# Side-chain replacements in a minibinder against a DUF952 protein

The target is a DUF952 domain-containing protein from Streptomyces.

Target sequence: MPEPTPTPDPSLTPTPDPTTPILHLTERVLWDEARARGVYEMSTRGRTLQEEGFVHCSTAAQLPATAATFYADLDDLVVLVIDPALLGVPVRYEAARPGGEEFPHVYGPIPVAAVVEARAWPQA

Starting minibinder: MRRSFFERYFPSEESKREALAILGKAIREFEEYQRENPGSGSVSSYFRYEYEQAMKNYRRLERILRKQQ

Modelled complex:
Amino acid sequence: MPEPTPTPDPSLTPTPDPTTPILHLTERVLWDEARARGVYEMSTRGRTLQEEGFVHCSTAAQLPATAATFYADLDDLVVLVIDPALLGVPVRYEAARPGGEEFPHVYGPIPVAAVVEARAWPQA
Amino acid sequence: MRRSFFERYFPSEESKREALAILGKAIREFEEYQRENPGSGSVSSYFRYEYEQAMKNYRRLERILRKQQ
């Protein structure tokens, strides 16, 4: 009788901590508009939540690369520090391509109440 | 008056070369994917957008580094 195929070892692929803050780099004007509405509905520069299906976010370690890649010609940027426990929508860590680096994606509008800090980028 | 983005966020030559490596990795990953998937026709719009932005900023950063020699 052949043995069953072993289940993959989950310790080789750490599960993201759902309490770890999620960061989102955006333009100050977009954050100001979101504060007035109560929700943030944009994604990576020039793209909306509706267009992408999620808000593209970052960990702290990923933020410099995101800024260099997408925001190098803009001033007056802010980082939104998001408490995932306050979101009310799913967060998935996903890559844009197979085997690529995974980024947190927020699948729905981000309530302003879930943004626990908005700080200038870079921090002075 | 204003420092450029790369002078503010990557002020040393070492940190600029690290940024160049990050951008170069994004470029290489896109180009390798395209080569390995000929005729797929359907790279996600986000992956292509990332590539285009990375290329633009790679060239900008190369110019900055060249002027500092």

Every structure and every shift in binding described here comes from computation, and none has been checked by experiment.

1. The first mutant makes two replacements in the binder's third helix, S45E and N57G. S45 only grazes the target's R47, while N57 hydrogen bonds to the target backbone at A68 and T69. The resulting design is predicted to bind more loosely than the start, which is kept. No reliable pose emerges, so the new contacts are unknown. Glycine cannot make asparagine's side-chain hydrogen bonds and tends to destabilize helices, but its effect cannot be separated from that of S45E.

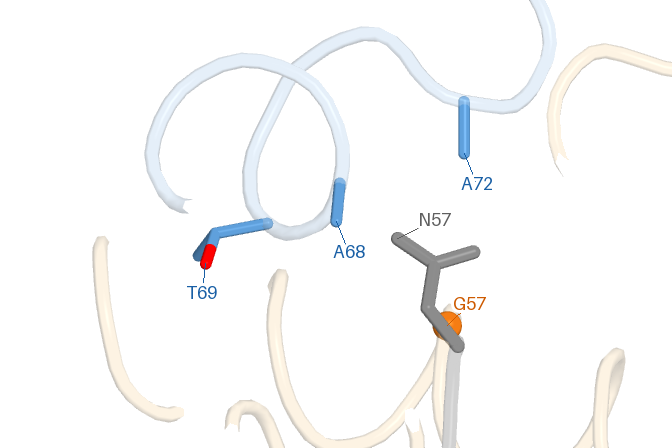
N57G beside target residues A68, T69 and A72, with the old side chain in gray, the new residue in orange and the target's residues in blue. Only one of the repeated predictions is pictured each time, with dashes for its possible hydrogen bonds; the text follows the consensus of the predictions, so the two can differ.

2. Y33K replaces a tyrosine in the binder's second helix that rests against the target's P98. Its predicted effect is to weaken binding, so the tyrosine stays. The lysine hardly reaches P98, although binder N57 picks up a contact with target A72. Aromatic rings stack well on proline, and a flexible, charged chain is probably a poor substitute.

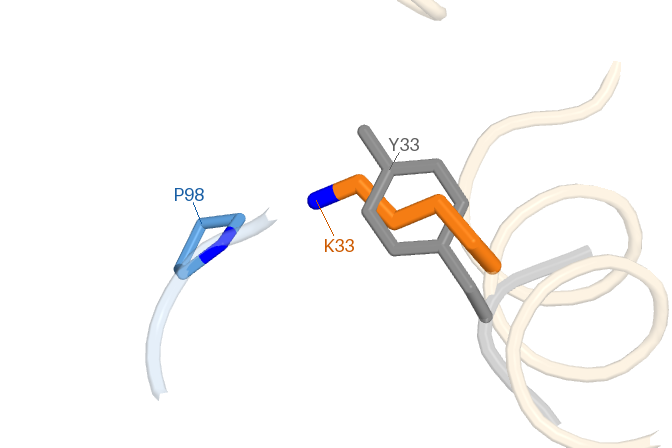
Y33K beside the target's P98.

3. This mutant combines F6I and N57Y. Binder F6, in the first helix, lies against target A72, and binder N57 bonds to the backbone of target A68 and T69. For modelled binding, the pair is highly detrimental and is dropped. The binder cannot be placed on the target with confidence. Both mutants that remove N57 have lost ground, which suggests that its small amide suits this stretch of backbone, though each also carries a second replacement.

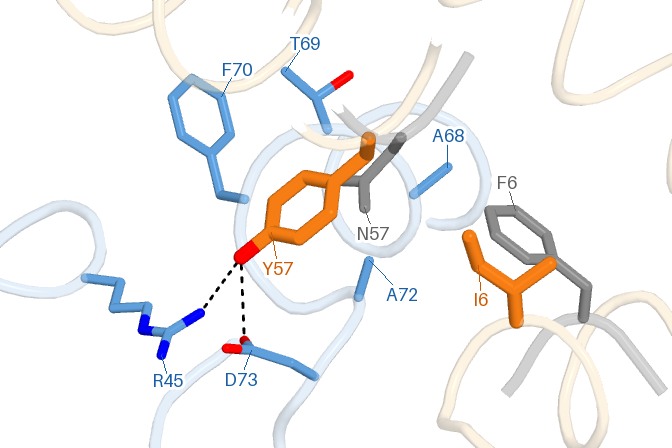
N57Y and F6I with target residues R45, A68, T69, F70, A72 and D73.

4. F5V shrinks a side chain in the binder's first helix that touches the target's A67, A68 and A72. Benchmarked against the start, the mutant ranks far higher for predicted binding and becomes the best design so far. The valine nestles against target Y71, A72 and L77, and its backbone hydrogen bonds to those of A72 and L74. Nearby, binder F6 and R8 bond to the target backbone at A72 and D75 respectively, and binder S4 meets target D73. A smaller side chain seems to let the two backbones approach, outweighing a lost salt bridge between binder E50 and target R97.

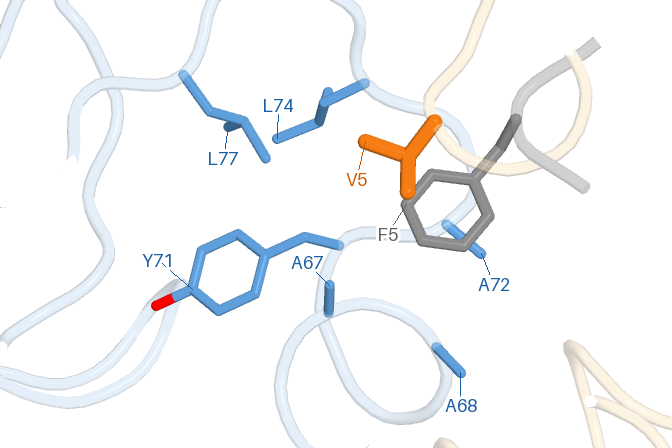
F5V among target residues A67, A68, Y71, A72, L74 and L77.

5. Y49H alters a tyrosine in the binder's third helix that bonds to the backbone of target R45 and leans on target R47 and F70. With histidine in place, the binder is predicted to fall far short of the best design so far, and Y49 stays. Yet histidine keeps the same partners. Binder Y46 gains a contact with target A96, while target R97 regains its salt bridge to binder E50 and loses touch with binder Y33. These contacts do not explain so large a drop.

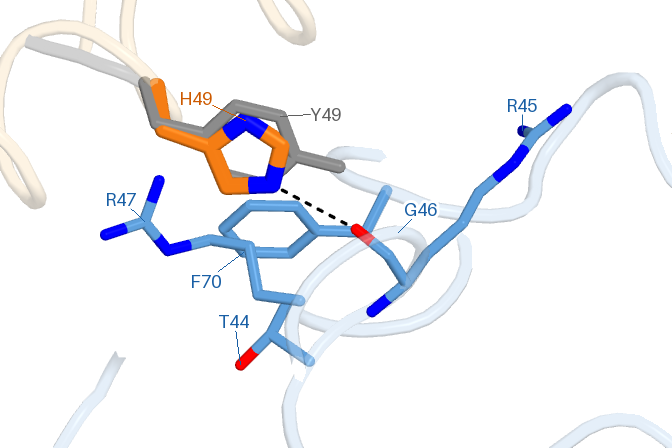
Y49H with the target's T44, R45, G46, R47 and F70.

6. R2N sits in the binder's opening loop, where the arginine touches target D75 and forms a salt bridge with target D76. The resulting binder is expected to hold the target about as tightly as the best design so far, and is not carried forward. Asparagine keeps the D75 contact and gives up the salt bridge. A charge pair on a flexible end may be worth little, since water competes well for both partners.

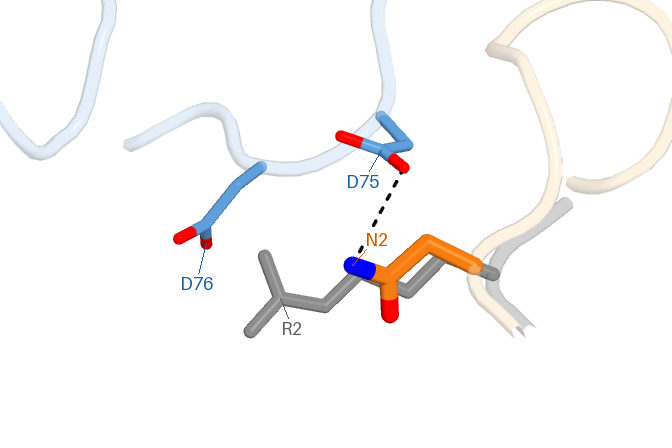
R2N near the target's D75 and D76.

7. Y49F removes the hydroxyl from binder Y49, which bonds to the backbone of target R45 and rests on R47 and F70. The replacement leaves computed binding about where it was, and the tyrosine is retained. Phenylalanine loses the hydrogen bond but fits against target T44, R45, R47 and F70. Binder F6 also loses its backbone bond to target A72, and binder Q53 its contact with target T69. The hydroxyl looks dispensable, perhaps because broader packing makes up for it.

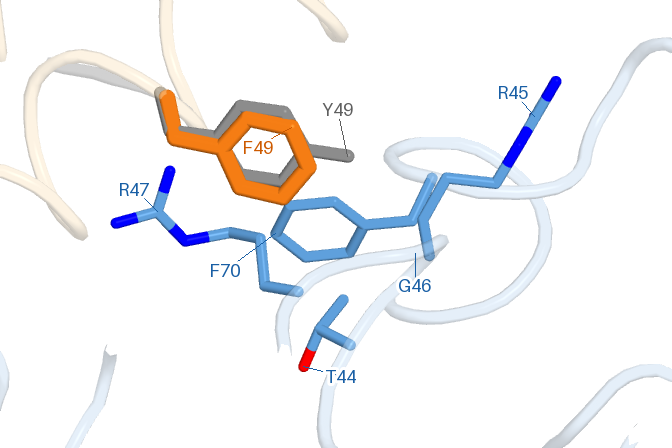
Y49F with the target's T44, R45, G46, R47 and F70.

8. R3K and Q53H come together in this mutant. R3, in the binder's opening loop, brushes target D75, while Q53, in its third helix, lies against target T69 and F70. The combination is predicted to be detrimental to binding and is set aside. Both new residues keep the old partners. Elsewhere, binder F6 loses its backbone bond to target A72, and target R97 trades its contact with binder Y33 for a salt bridge to binder E50. This mutant alone cannot show which replacement is responsible.

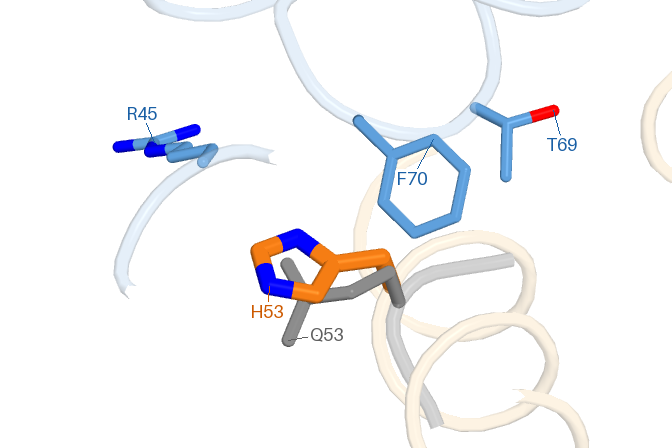
Q53H beside target residues R45, T69 and F70.

9. R3K is now made alone, changing only the binder arginine that skims target D75. Compared with the best design so far, it ranks about equally for predicted binding and is not adopted. The lysine is just as peripheral and carries the same charge. That points to Q53H as the likely cost in the previous mutant, possibly because a rigid ring adapts less well than glutamine to target T69 and F70.

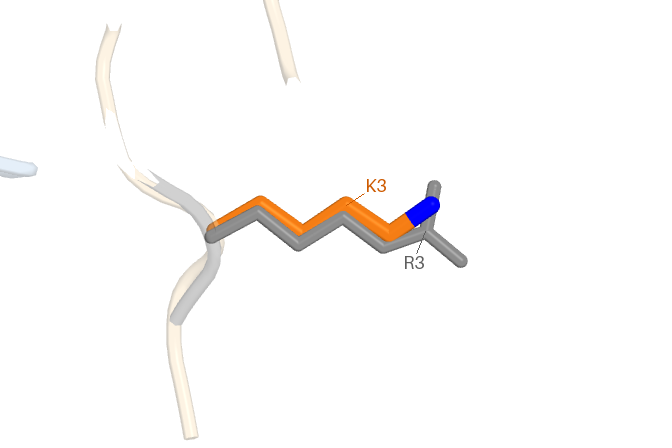
R3K, with no target residue near enough to be drawn.

10. L23M changes a leucine in the binder's second helix that presses on the target's A68 and T69. With methionine there, the modelled binder underperforms the best design so far by a wide margin, so leucine remains. Methionine touches A68 but not T69, and binder R2, S4 and V5 lose their contacts with target D75, D73 and L77 respectively. A new salt bridge joins binder R8 to target D75. Leucine's branched shape may seat this helix in a way that also positions the binder's opening residues.

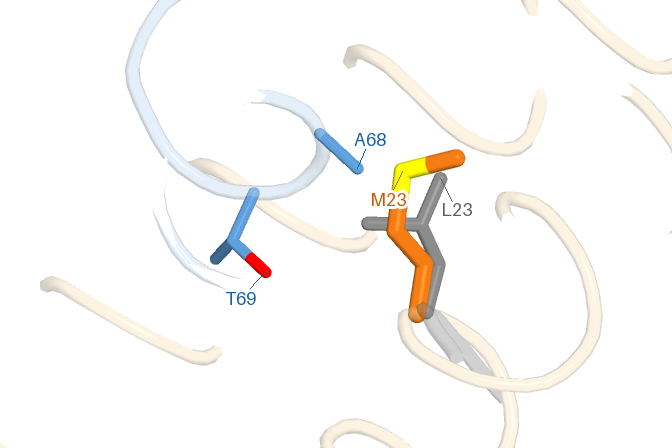
L23M against the target's A68 and T69.

11. M1Q replaces the binder's first residue, a loop methionine with no lasting hold on the target. The result is a tighter predicted binder, and it becomes the best design so far, carrying both M1Q and F5V. Glutamine makes no steady contact either. Binder V5 gains target W121 but loses target L77 and its backbone bond to L74, and binder S4 leaves target D73. The effect is presumably indirect, and these shifts do not clearly account for it.

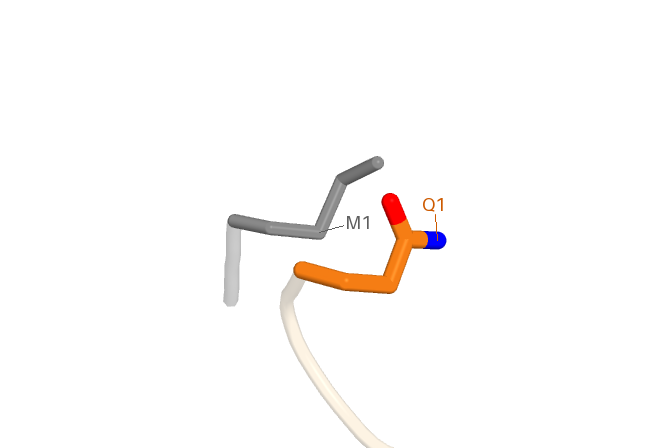
M1Q, with no target residue close enough to appear.

12. R8V replaces an arginine in the binder's first helix that at this stage rests against target P122. The replacement weakens computed binding, and R8 is kept. Valine touches target W121 instead, with no other contacts gained or lost. It may suffer from its lower helix propensity, or from removing a positive charge near the target's acidic D75 and D76.

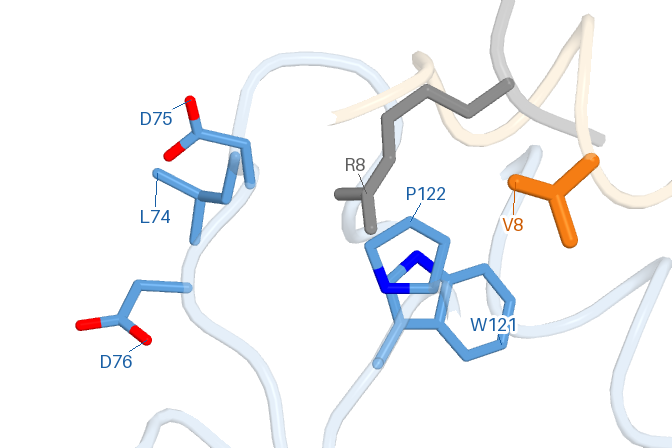
R8V with target residues L74, D75, D76, W121 and P122.

13. Y9R and Y46F replace two binder tyrosines. Y9, in the first helix, touches target P64, W121 and P122, while Y46, in the third, sits against target T44, H56 and F70 and hydrogen bonds to H56. For predicted binding the pair is beneficial, and both replacements join the best design so far. Binder R9 now bonds to the backbone of target L74, and binder F46 keeps the tyrosine's packing without its hydrogen bond. Binder V5 moves onto target D73, L74 and D75, giving up A67 and its backbone bond to A72, while binder R2 leaves target D75. The gain may come from this new fit along the target's loop, but neither replacement can be credited alone.

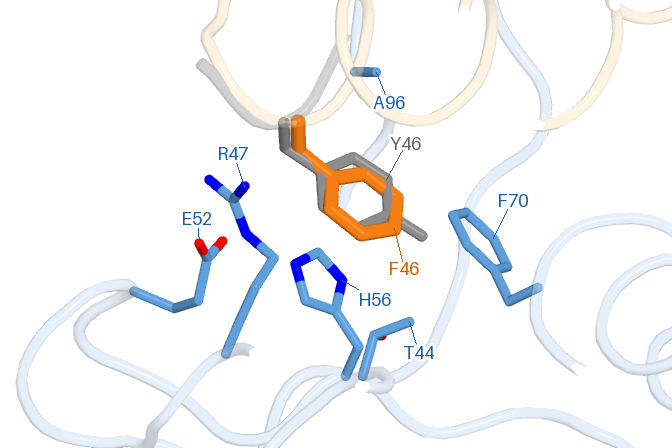
Y46F among target residues T44, R47, E52, H56, F70 and A96.

14. V5H and I22R put polar side chains at two hydrophobic binder positions. V5 lies along target D73, L74 and D75, and I22, in the second helix, covers target P64 and A65. Set against the best design so far, the mutant ranks far lower for predicted binding and is discarded. Histidine keeps D73 and D75 and hydrogen bonds to the latter, but loses L74. Arginine keeps both of isoleucine's partners, and binder F6 parts from target D73. Renewed bulk at position 5 or a charge on a nonpolar patch could each be the cause.

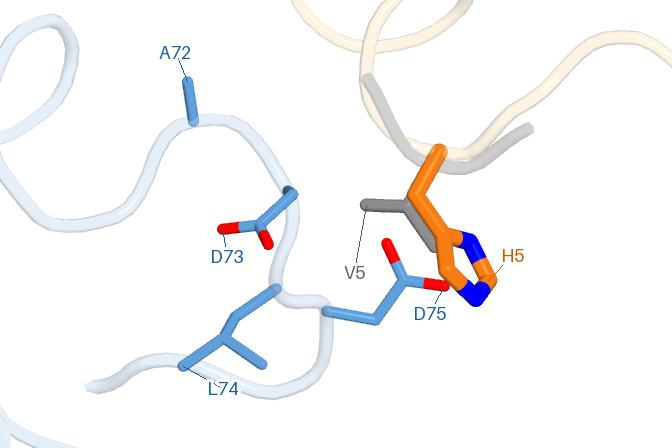
V5H beside the target's A72, D73, L74 and D75.

15. Y49R brings a positive charge to the binder position where tyrosine meets target R47, F70 and the backbone of R45. With arginine in place, the binder is predicted to roughly match the best design so far, which stays unchanged. Arginine preserves those contacts, hydrogen bond included, although it lies close to the like charge of R47. Binder S45 loses its hydrogen bond to R47, and binder S44 gains one to the backbone of target A96. Arginine's length and flat tip may let it stand in for a large ring.

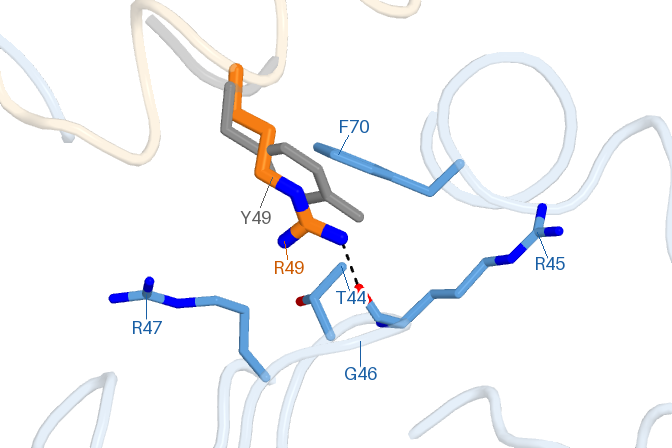
Y49R with the target's T44, R45, G46, R47 and F70.

16. Y49I puts a short, branched side chain in place of the same binder tyrosine, with its bond to target R45 and its packing against R47 and F70. This mutant is expected to bind more loosely than the best design so far and is not kept. Isoleucine reaches only target R47, which also loses its hydrogen bond to binder S45. Reach probably matters here: tyrosine, phenylalanine and arginine all extend further than isoleucine or histidine, although histidine's retained contacts leave the size of its drop unexplained.

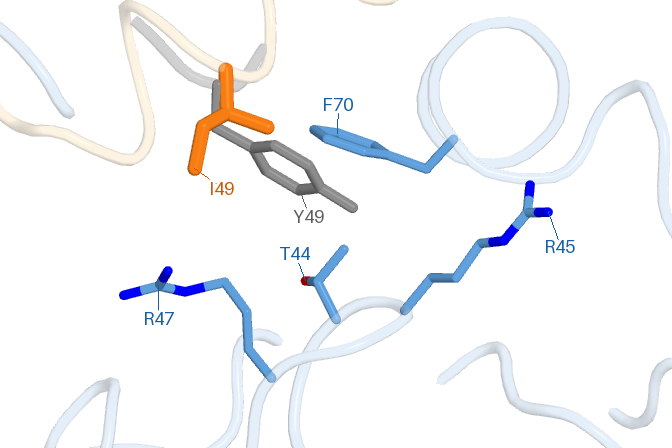
Y49I with the target's T44, R45, R47 and F70.

The best design overall is mutant 13, which carries M1Q, F5V, Y9R and Y46F. It is predicted to bind far better than the start, and its interface is modelled with confidence.

Final sequence: QRRSVFERRFPSEESKREALAILGKAIREFEEYQRENPGSGSVSSFFRYEYEQAMKNYRRLERILRKQQ

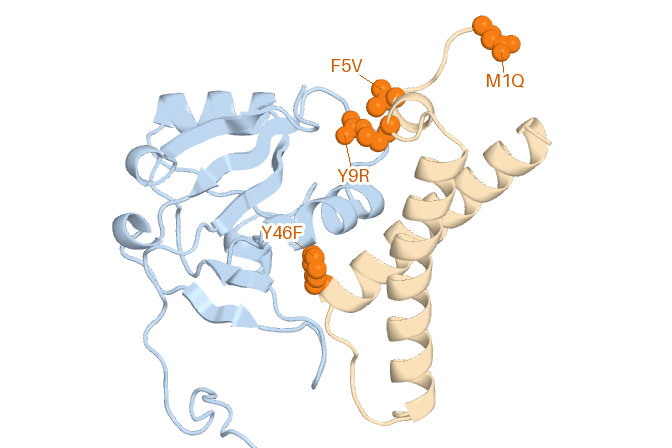
The whole final complex, with the target in pale blue, the binder in pale orange and the side chains that differ from the start as orange spheres.

The predictions favor a binder whose first helix lies close along the target's loop from A72 to D75. A small hydrophobic side chain suits binder position 5, where valine gives the one large gain. Beside it, binder F6 and F10 supply packing, R8 forms a salt bridge with target D75, and R9 bonds to the target backbone. In the binder's second helix, the favored residues are branched and nonpolar at 22 and 23, facing the target helix from P64 to T69, and tyrosine at 33, which joins binder E29 against target R97.

In the third helix, the predictions favor aromatic rings at binder positions 46 and 47, and a long side chain with a flat group at 49, where tyrosine, phenylalanine and arginine all reach target F70. Binder Q53 and N57 look worth keeping, though the evidence comes from double mutants, while positions 2 and 3 tolerate the replacements tried. The changes to avoid for predicted binding are methionine at 23, histidine or isoleucine at 49, lysine at 33, valine at 8 and probably histidine at 53, along with the pairing of histidine at 5 and arginine at 22.